Student: How can a nanobody grip a site where greasy helical side chains sit right beside charged ones? The target is cofilin from Mortierellaceae.

Target sequence: MSSKEIRANGSQRFVVPKRHQMKASSGVQVAPDCLETYQSLKTQKQLKYIIFKITDDKKSIVLDKTGVDDKSLDSVKKYEAFVNELPQNDCRLAVYDFDYILEDDATKTQGQRNKIVFFFWAPDDGASIKAKMLYASSKDALRKTLVGAGPDVQGNDLAGVAYESVLDKIMRSK

Starting nanobody: QVQLQESGGGLVQAGGSLRLSCAASGNISSINFMGWYRQAPGKEREFVAAIERSGSTLYADSVKGRFTISRDNAKNTVYLQMNSLKPEDTAVYYCASGLFEYWGQGTQVTVSS

Here is the predicted structure of the unmutated complex.
Amino acid sequence: MSSKEIRANGSQRFVVPKRHQMKASSGVQVAPDCLETYQSLKTQKQLKYIIFKITDDKKSIVLDKTGVDDKSLDSVKKYEAFVNELPQNDCRLAVYDFDYILEDDATKTQGQRNKIVFFFWAPDDGASIKAKMLYASSKDALRKTLVGAGPDVQGNDLAGVAYESVLDKIMRSK
Amino acid sequence: QVQLQESGGGLVQAGGSLRLSCAASGNISSINFMGWYRQAPGKEREFVAAIERSGSTLYADSVKGRFTISRDNAKNTVYLQMNSLKPEDTAVYYCASGLFEYWGQGTQVTVSS
Repeated sequence: MSSKEIRANGSQRFVVPKRHQMKASSGVQVAPDCLETYQSLKTQKQLKYIIFKITDDKKSIVLDKTGVDDKSLDSVKKYEAFVNELPQNDCRLAVYDFDYILEDDATKTQGQRNKIVFFFWAPDDGASIKAKMLYASSKDALRKTLVGAGPDVQGNDLAGVAYESVLDKIMRSK
Repeated sequence: QVQLQESGGGLVQAGGSLRLSCAASGNISSINFMGWYRQAPGKEREFVAAIERSGSTLYADSVKGRFTISRDNAKNTVYLQMNSLKPEDTAVYYCASGLFEYWGQGTQVTVSS
């Protein structure tokens, strides 16, 4: 539940009991095919990743790129191929069907697991402050439509989106 | 985990000045973006100014030329110098960092005519 905090002038802060609504939205609209394409990744397993962008007129979130599973690559190399599609000089939103191996401690057997991860890519050194603000204020419009996506990852550099960093976030969120 | 603490709000006559401060603590090595937002009663929260660690800045059109954002990276503190204040600047001013991940509790600025 959200509440609006309003502090009286010159006094100690107090909590206003009225319902409050946080608004940090750009008003960007999500293009209809974004959700359709997400279902291809989530339900139909036809895609490995989807990268979304905001249009130049700053009004819509649209598809930028998609990719299929390259079964000739191991999990790390598949993921690195996805990361290589992220621009160094701009922001993006993305989902990736992240696969990893878990060992069952009790039986010492290994099993492959998958988790859909949502990414907000906002490189500190490459993207403009305007782009970062636009994407940051727009991401929730898309994120709320992506039912079934697991952890959210904000990537500000390549270390923040490294395979092991994302795996660690998945393990903490199980 | 980052904590933000604002200070410097208060009551001022139109045409006057105030300087707001926002001190960041906690895991501050991950913080690049810091900024100020404001919310007047009955209105939506609106952007005021932002600064990155590099010194790059952005201002809302309504405050350009009157407000200056600056940053002391050694102290992990961002400042908003507000000059030529108008009654329309009356609001609770919030500090934010991490591209809206972290918010302060806000500080009241009231500009009387």

Tutor: It has to cover the nonpolar surface while giving nearby charges partners. Numbering sequentially along each chain, not by an antibody scheme, cofilin presents Ile129, Met133 and Ala136 alongside Lys132 and Asp124. Every structure and outcome here comes from a computer prediction of the interface, with nothing measured at the bench.

Student: What do I31L and F33N in CDR1 do in the first round?

Tutor: The pair outperforms the start in silico and becomes the running best. Phe33 lay against cofilin's Ile129 and Met133, whereas Asn33 hydrogen-bonds to its Asp124 and Lys132. The binder shifts, its Asn32 bonding to target Asp124 and its Ala50 meeting target Ile129. Position 31 has no lasting contact either way, so Asn33 seems the likelier contributor, though neither mutation is isolated.

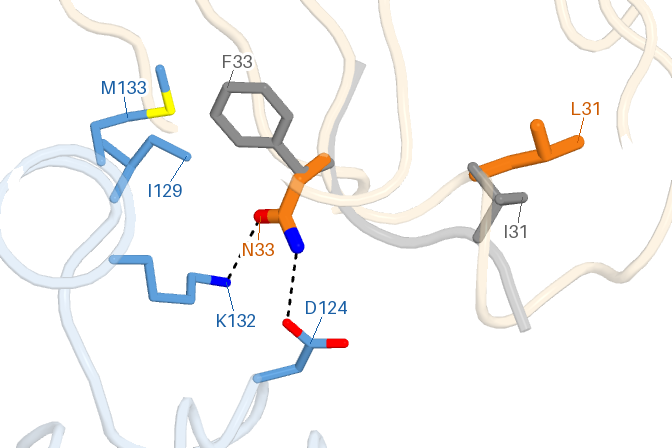
F33N and I31L near target Asp124, Ile129, Lys132 and Met133, with old side chains gray, new ones orange and target residues blue. Each close-up shows one of several predicted models, with close polar atoms joined by dashes; only those that persist from model to model count as bonds in the text.

Student: What about L58W in CDR2 with L99T in CDR3?

Tutor: They underperform the running best in silico by a wide margin. Leu58 rested on cofilin's Lys130 and Met133, and Leu99 on its Phe120, Lys132 and Gln154. The variant cannot be placed reliably. Tryptophan may crowd the helix, or threonine may cover too little.

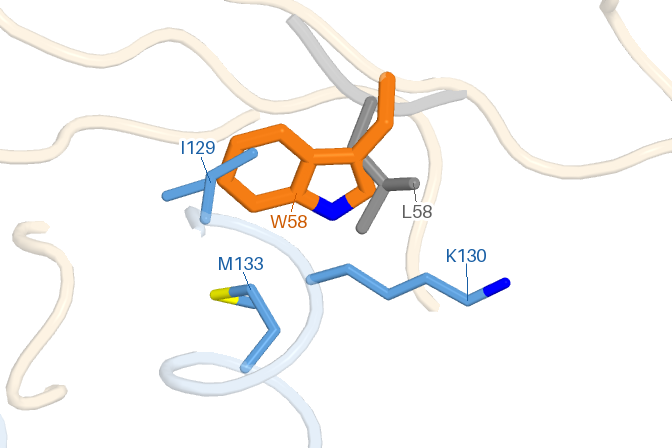
L58W overlaid on the earlier pose, beside target Ile129, Lys130 and Met133.

Student: And G98S, in CDR3?

Tutor: It underperforms in silico. Gly98 only grazed cofilin's Gln154, while serine hydrogen-bonds to it. But the binder moves, losing Asn33's bonds to target Asp124 and Lys132 and Ala50's contact with target Ile129. The new bonds apparently don't repay those losses.

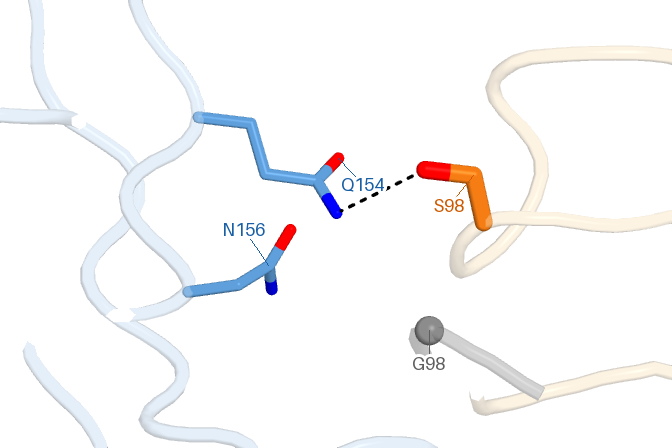
G98S with target Gln154 and Asn156.

Student: How does E101Y, further along CDR3, fare?

Tutor: It underperforms heavily in silico. Glu101 leaned on cofilin's Gln154, but tyrosine finds no steady partner and the pose changes. The ring may fit this polar edge poorly.

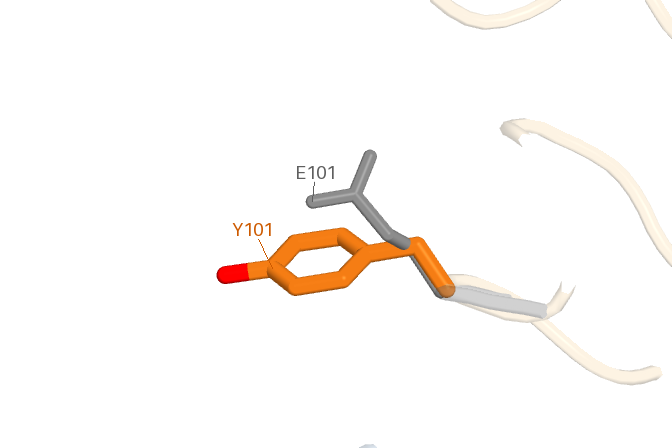
E101Y, with the old binder overlaid on the new pose and no target residue close enough to draw.

Student: What happens with N32K in CDR1?

Tutor: In silico, it greatly underperforms the running best. Asn32 hydrogen-bonded to cofilin's Asp124, and with lysine no dependable arrangement emerges. Opposite charges look attractive, but side-chain length may matter more here.

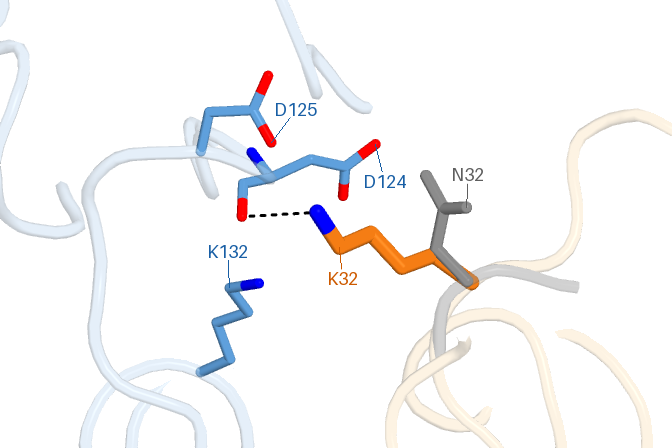
N32K with target Asp124, Asp125 and Lys132.

Student: And N32K together with G98T?

Tutor: This too underperforms badly in silico. It replaces the binder's partners for target Asp124 and Gln154, leaving the placement uncertain. Since N32K alone is so costly, threonine's share is unknown.

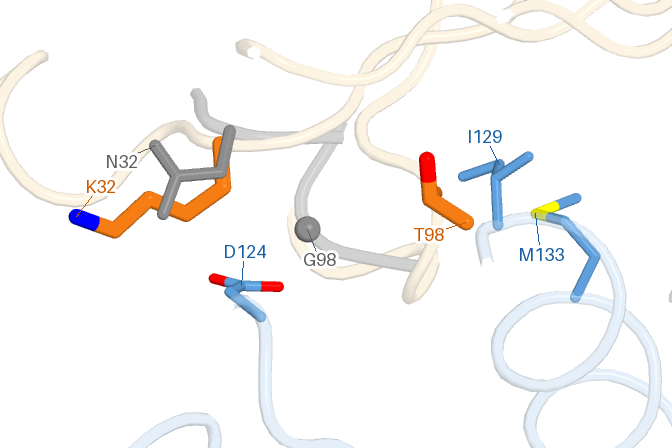
G98T and N32K overlaid on the earlier pose, near target Asp124, Ile129 and Met133.

Student: What of E52L in CDR2 with F100Y in CDR3?

Tutor: The combination underperforms sharply in silico. Glu52 touched cofilin's Ile129 and formed a salt bridge with its Lys132, while Phe100 covered its Ala24, Met133, Ala136 and Ser137. No trustworthy complex results. Leucine cannot keep the charge pair, and tyrosine's hydroxyl may suit that largely nonpolar patch poorly.

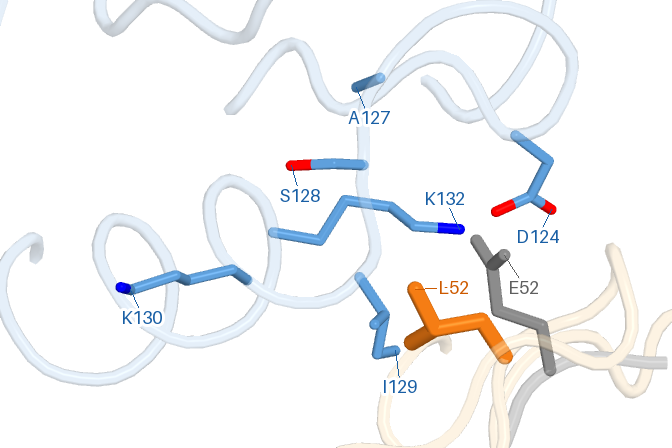
E52L overlaid on the earlier pose, near target Asp124, Ile129 and Lys132.

Student: How does A50S in CDR2 compare?

Tutor: It underperforms by a large margin in silico. Ala50's methyl group sat against cofilin's Ile129, and the serine variant has no clear placement. A hydroxyl there would plausibly give up water without gaining a partner.

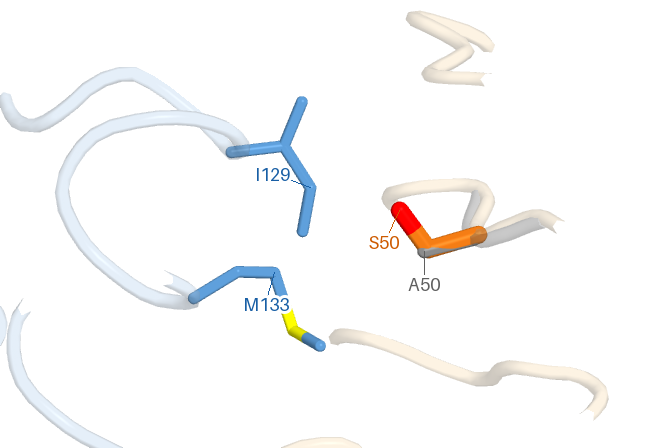
A50S overlaid on the earlier pose, beside target Ile129 and Met133.

Student: What does the round with N33E and A50F show?

Tutor: That design underperforms in silico. In a shifted pose, Phe50 keeps alanine's contact with cofilin's Ile129 and adds its Met133. Glu33, however, has no stable contact where asparagine bonded to target Asp124 and Lys132. The extra nonpolar coverage seems insufficient to compensate.

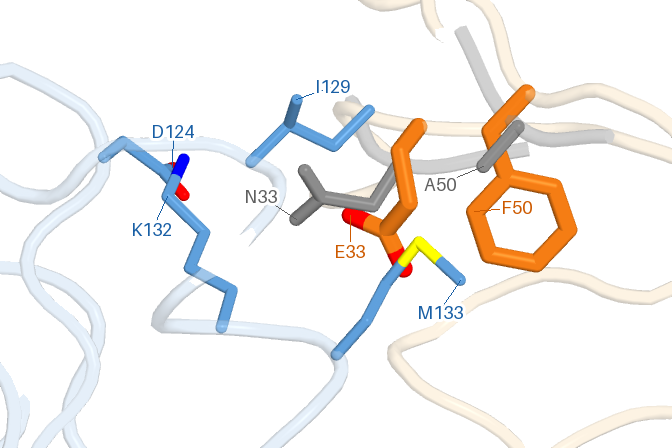
N33E and A50F with target Asp124, Ile129, Lys132 and Met133.

Student: And E52R?

Tutor: Arginine underperforms severely in silico. Glu52 paired with cofilin's Lys132, so the reversal probably sets two positive charges together, though the complex is too uncertain to show it.

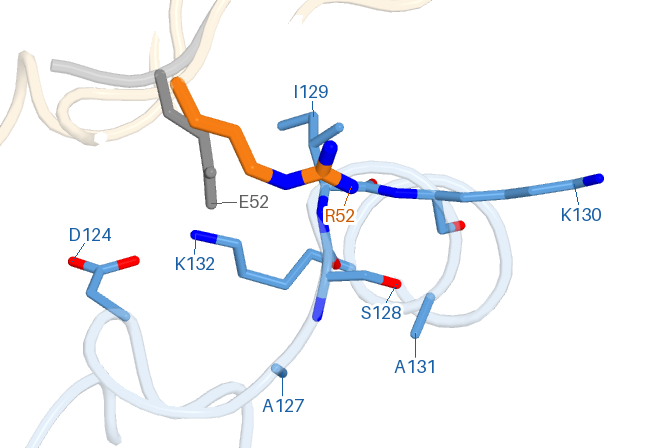
E52R overlaid on the earlier pose, near target Asp124, Ile129 and Lys132.

Student: What about E52Q with G98V?

Tutor: Together they underperform in silico. Gln52 still touches cofilin's Ile129 and bonds to its Ala127 backbone, but the salt bridge is gone. Val98 meets target Met133, whereas glycine brushed target Gln154. As the binder moves, its Leu58 leaves that methionine and its Glu101 bonds to that glutamine. Neutral bonds may be a poor trade for the charge pair, although valine could also be responsible.

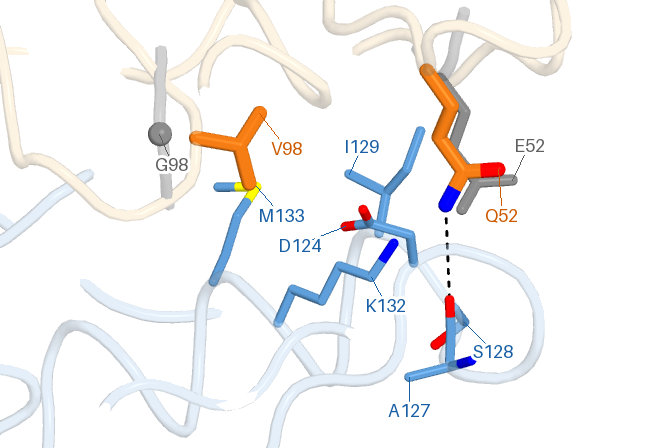
E52Q and G98V with target Ala127, Ile129, Lys132 and Met133.

Student: What does L99W do in CDR3?

Tutor: It outperforms the running best in silico and is carried forward with I31L and F33N. Leucine touched cofilin's Phe120, Lys132 and Gln154, while tryptophan lies along its helix, over Ile129, Lys132, Met133 and Ala136. The binder's Asn33 loses its bonds to target Asp124 and Lys132, and its Tyr37 leaves target Met133. The broad ring presumably buries enough greasy surface to outweigh that.

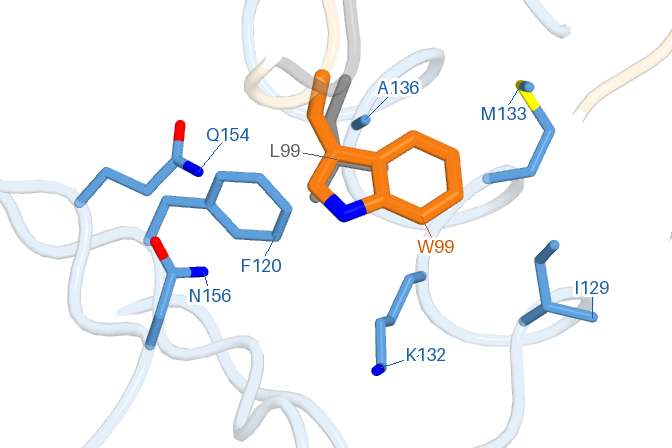
L99W with target Phe120, Ile129, Lys132, Met133, Ala136 and Gln154.

Student: From there, how do G98E and W99Y fare?

Tutor: In silico they underperform the new running best by a long way. Gly98 skimmed cofilin's Gln154 and Trp99 covered the helix, but their replacements yield no reliable pose. The smaller, more polar ring, the added charge, or both could be at fault.

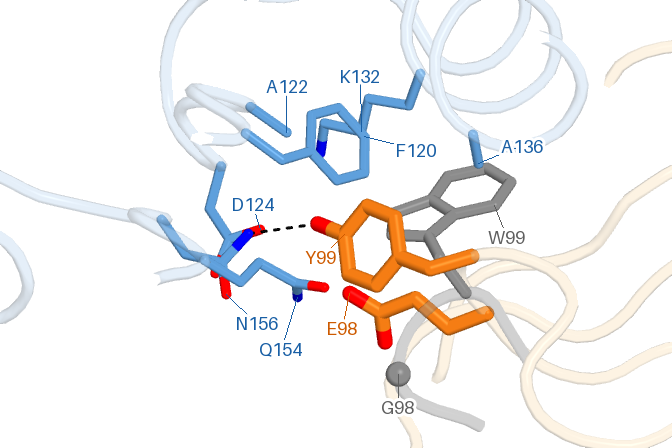
W99Y and G98E with target Phe120, Lys132, Ala136 and Gln154.

Student: And N32R with F100Y?

Tutor: They underperform steeply in silico. Arg32 trades asparagine's hydrogen bond to cofilin's Asp124 for a salt bridge and also bonds to its Asn156. Yet the pose shifts: of Phe100's target partners, Met133, Ala136 and Ser137, tyrosine keeps only the methionine, and Trp99 slips off target Ile129. Covering the helix appears to matter more than the added polar links.

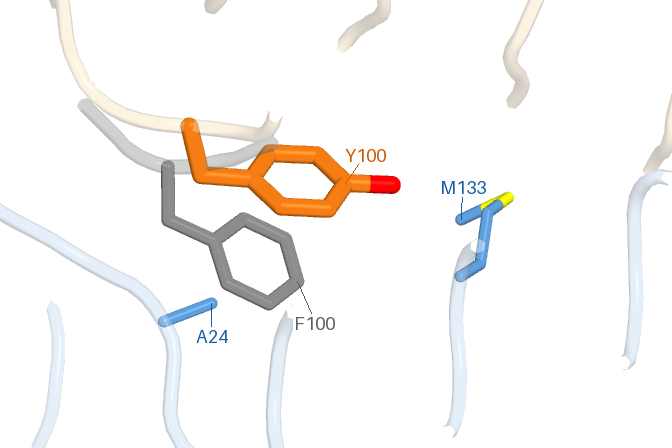
F100Y near target Ala24 and Met133, with the old binder overlaid on the new pose.

Student: What comes of G98D and F100Q?

Tutor: The result strongly underperforms in silico. Asp98 turns glycine's faint contact with cofilin's Gln154 into a hydrogen bond. Gln100 leaves the helix that phenylalanine covered and bonds to the backbone of target Ala24. The binder resettles, its Tyr37 meeting that alanine and its Arg45 bonding to the backbone of target Met22. Again, hydrogen bonds seem not to replace aromatic packing.

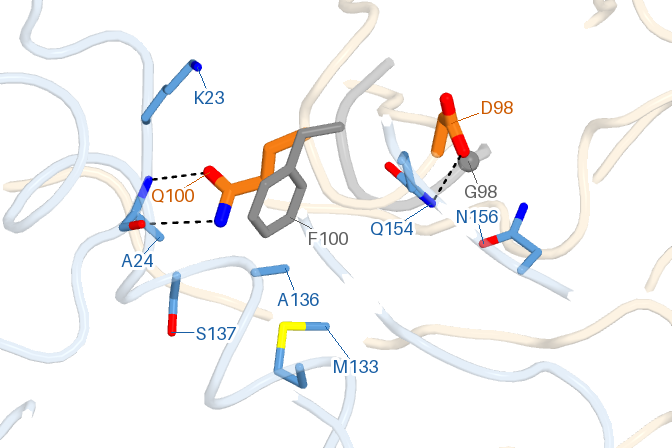
F100Q and G98D with target Ala24, Met133, Ala136, Ser137 and Gln154.

Student: How about A50V and L58K in CDR2?

Tutor: This pair underperforms greatly in silico. Ala50 lightly touched cofilin's Ile129, and Leu58 spanned its Ile129, Lys130 and Met133. With no credible pose, I can only infer that lysine is unwelcome on greasy surface beside another lysine, or that valine is too bulky.

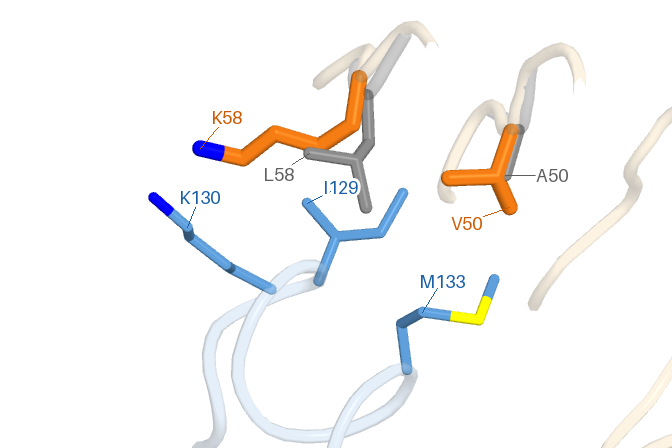
L58K and A50V overlaid on the earlier pose, beside target Ile129, Lys130 and Met133.

Student: And A50D with E101P?

Tutor: In silico, they underperform drastically. Ala50 and Glu101 made only glancing contact with cofilin's Ile129 and Gln154 respectively, and the variant's placement is unresolved, so contacts explain little. Aspartate might bury a charge, or proline might distort CDR3.

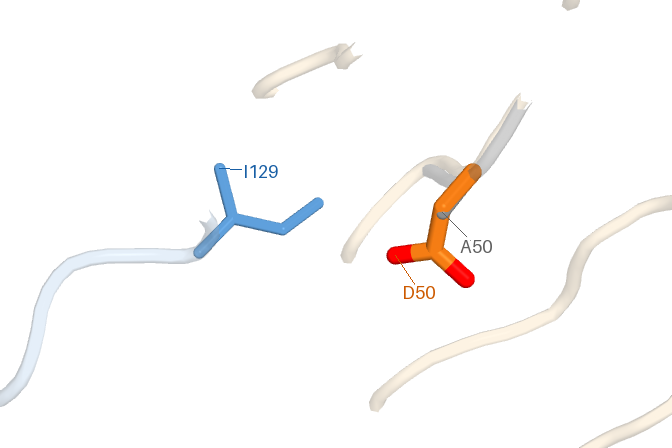
A50D overlaid on the earlier pose, beside target Ile129.

Student: Which design is best overall?

Tutor: The one carrying I31L, F33N and L99W. It outperforms the start in silico, and its interface is predicted with moderate confidence.

Final sequence: QVQLQESGGGLVQAGGSLRLSCAASGNISSLNNMGWYRQAPGKEREFVAAIERSGSTLYADSVKGRFTISRDNAKNTVYLQMNSLKPEDTAVYYCASGWFEYWGQGTQVTVSS

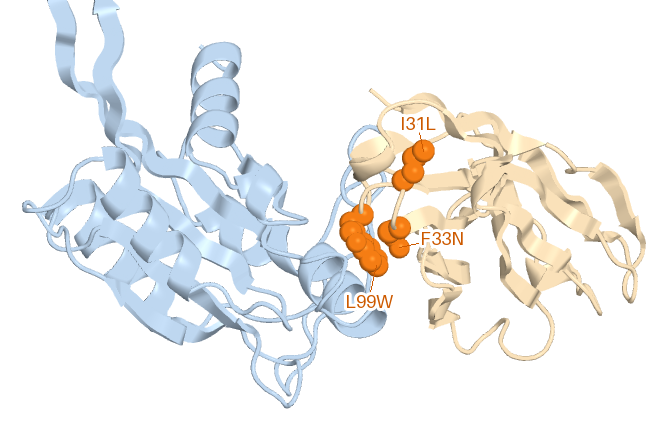
The whole final complex, with cofilin pale blue, the binder pale orange and side chains that differ from the start as orange spheres.

Student: So what does this target want from a binder?

Tutor: The predictions favor nonpolar cover over cofilin's Ile129, Met133 and Ala136, supplied by the binder's aromatic Trp99 and Phe100, with Leu58 and framework Phe47 alongside. Beside that core, they favor an acidic Glu52 for target Lys132 and a short, neutral Asn32 for target Asp124. The binder's Asn33 stays, though its hydrogen bonds do not. The framework extends the interface, with Glu44 against target Val15 and Val16, and Arg45 and Trp103 against target Met22.

They also favor keeping the binder's small Ala50 and Gly98, and its Glu101, although many replacements there come paired with other mutations. Avoid long positive side chains at binder positions 32 and 52, polar groups at 50, and new hydrogen bonds that come at the expense of covering the helix.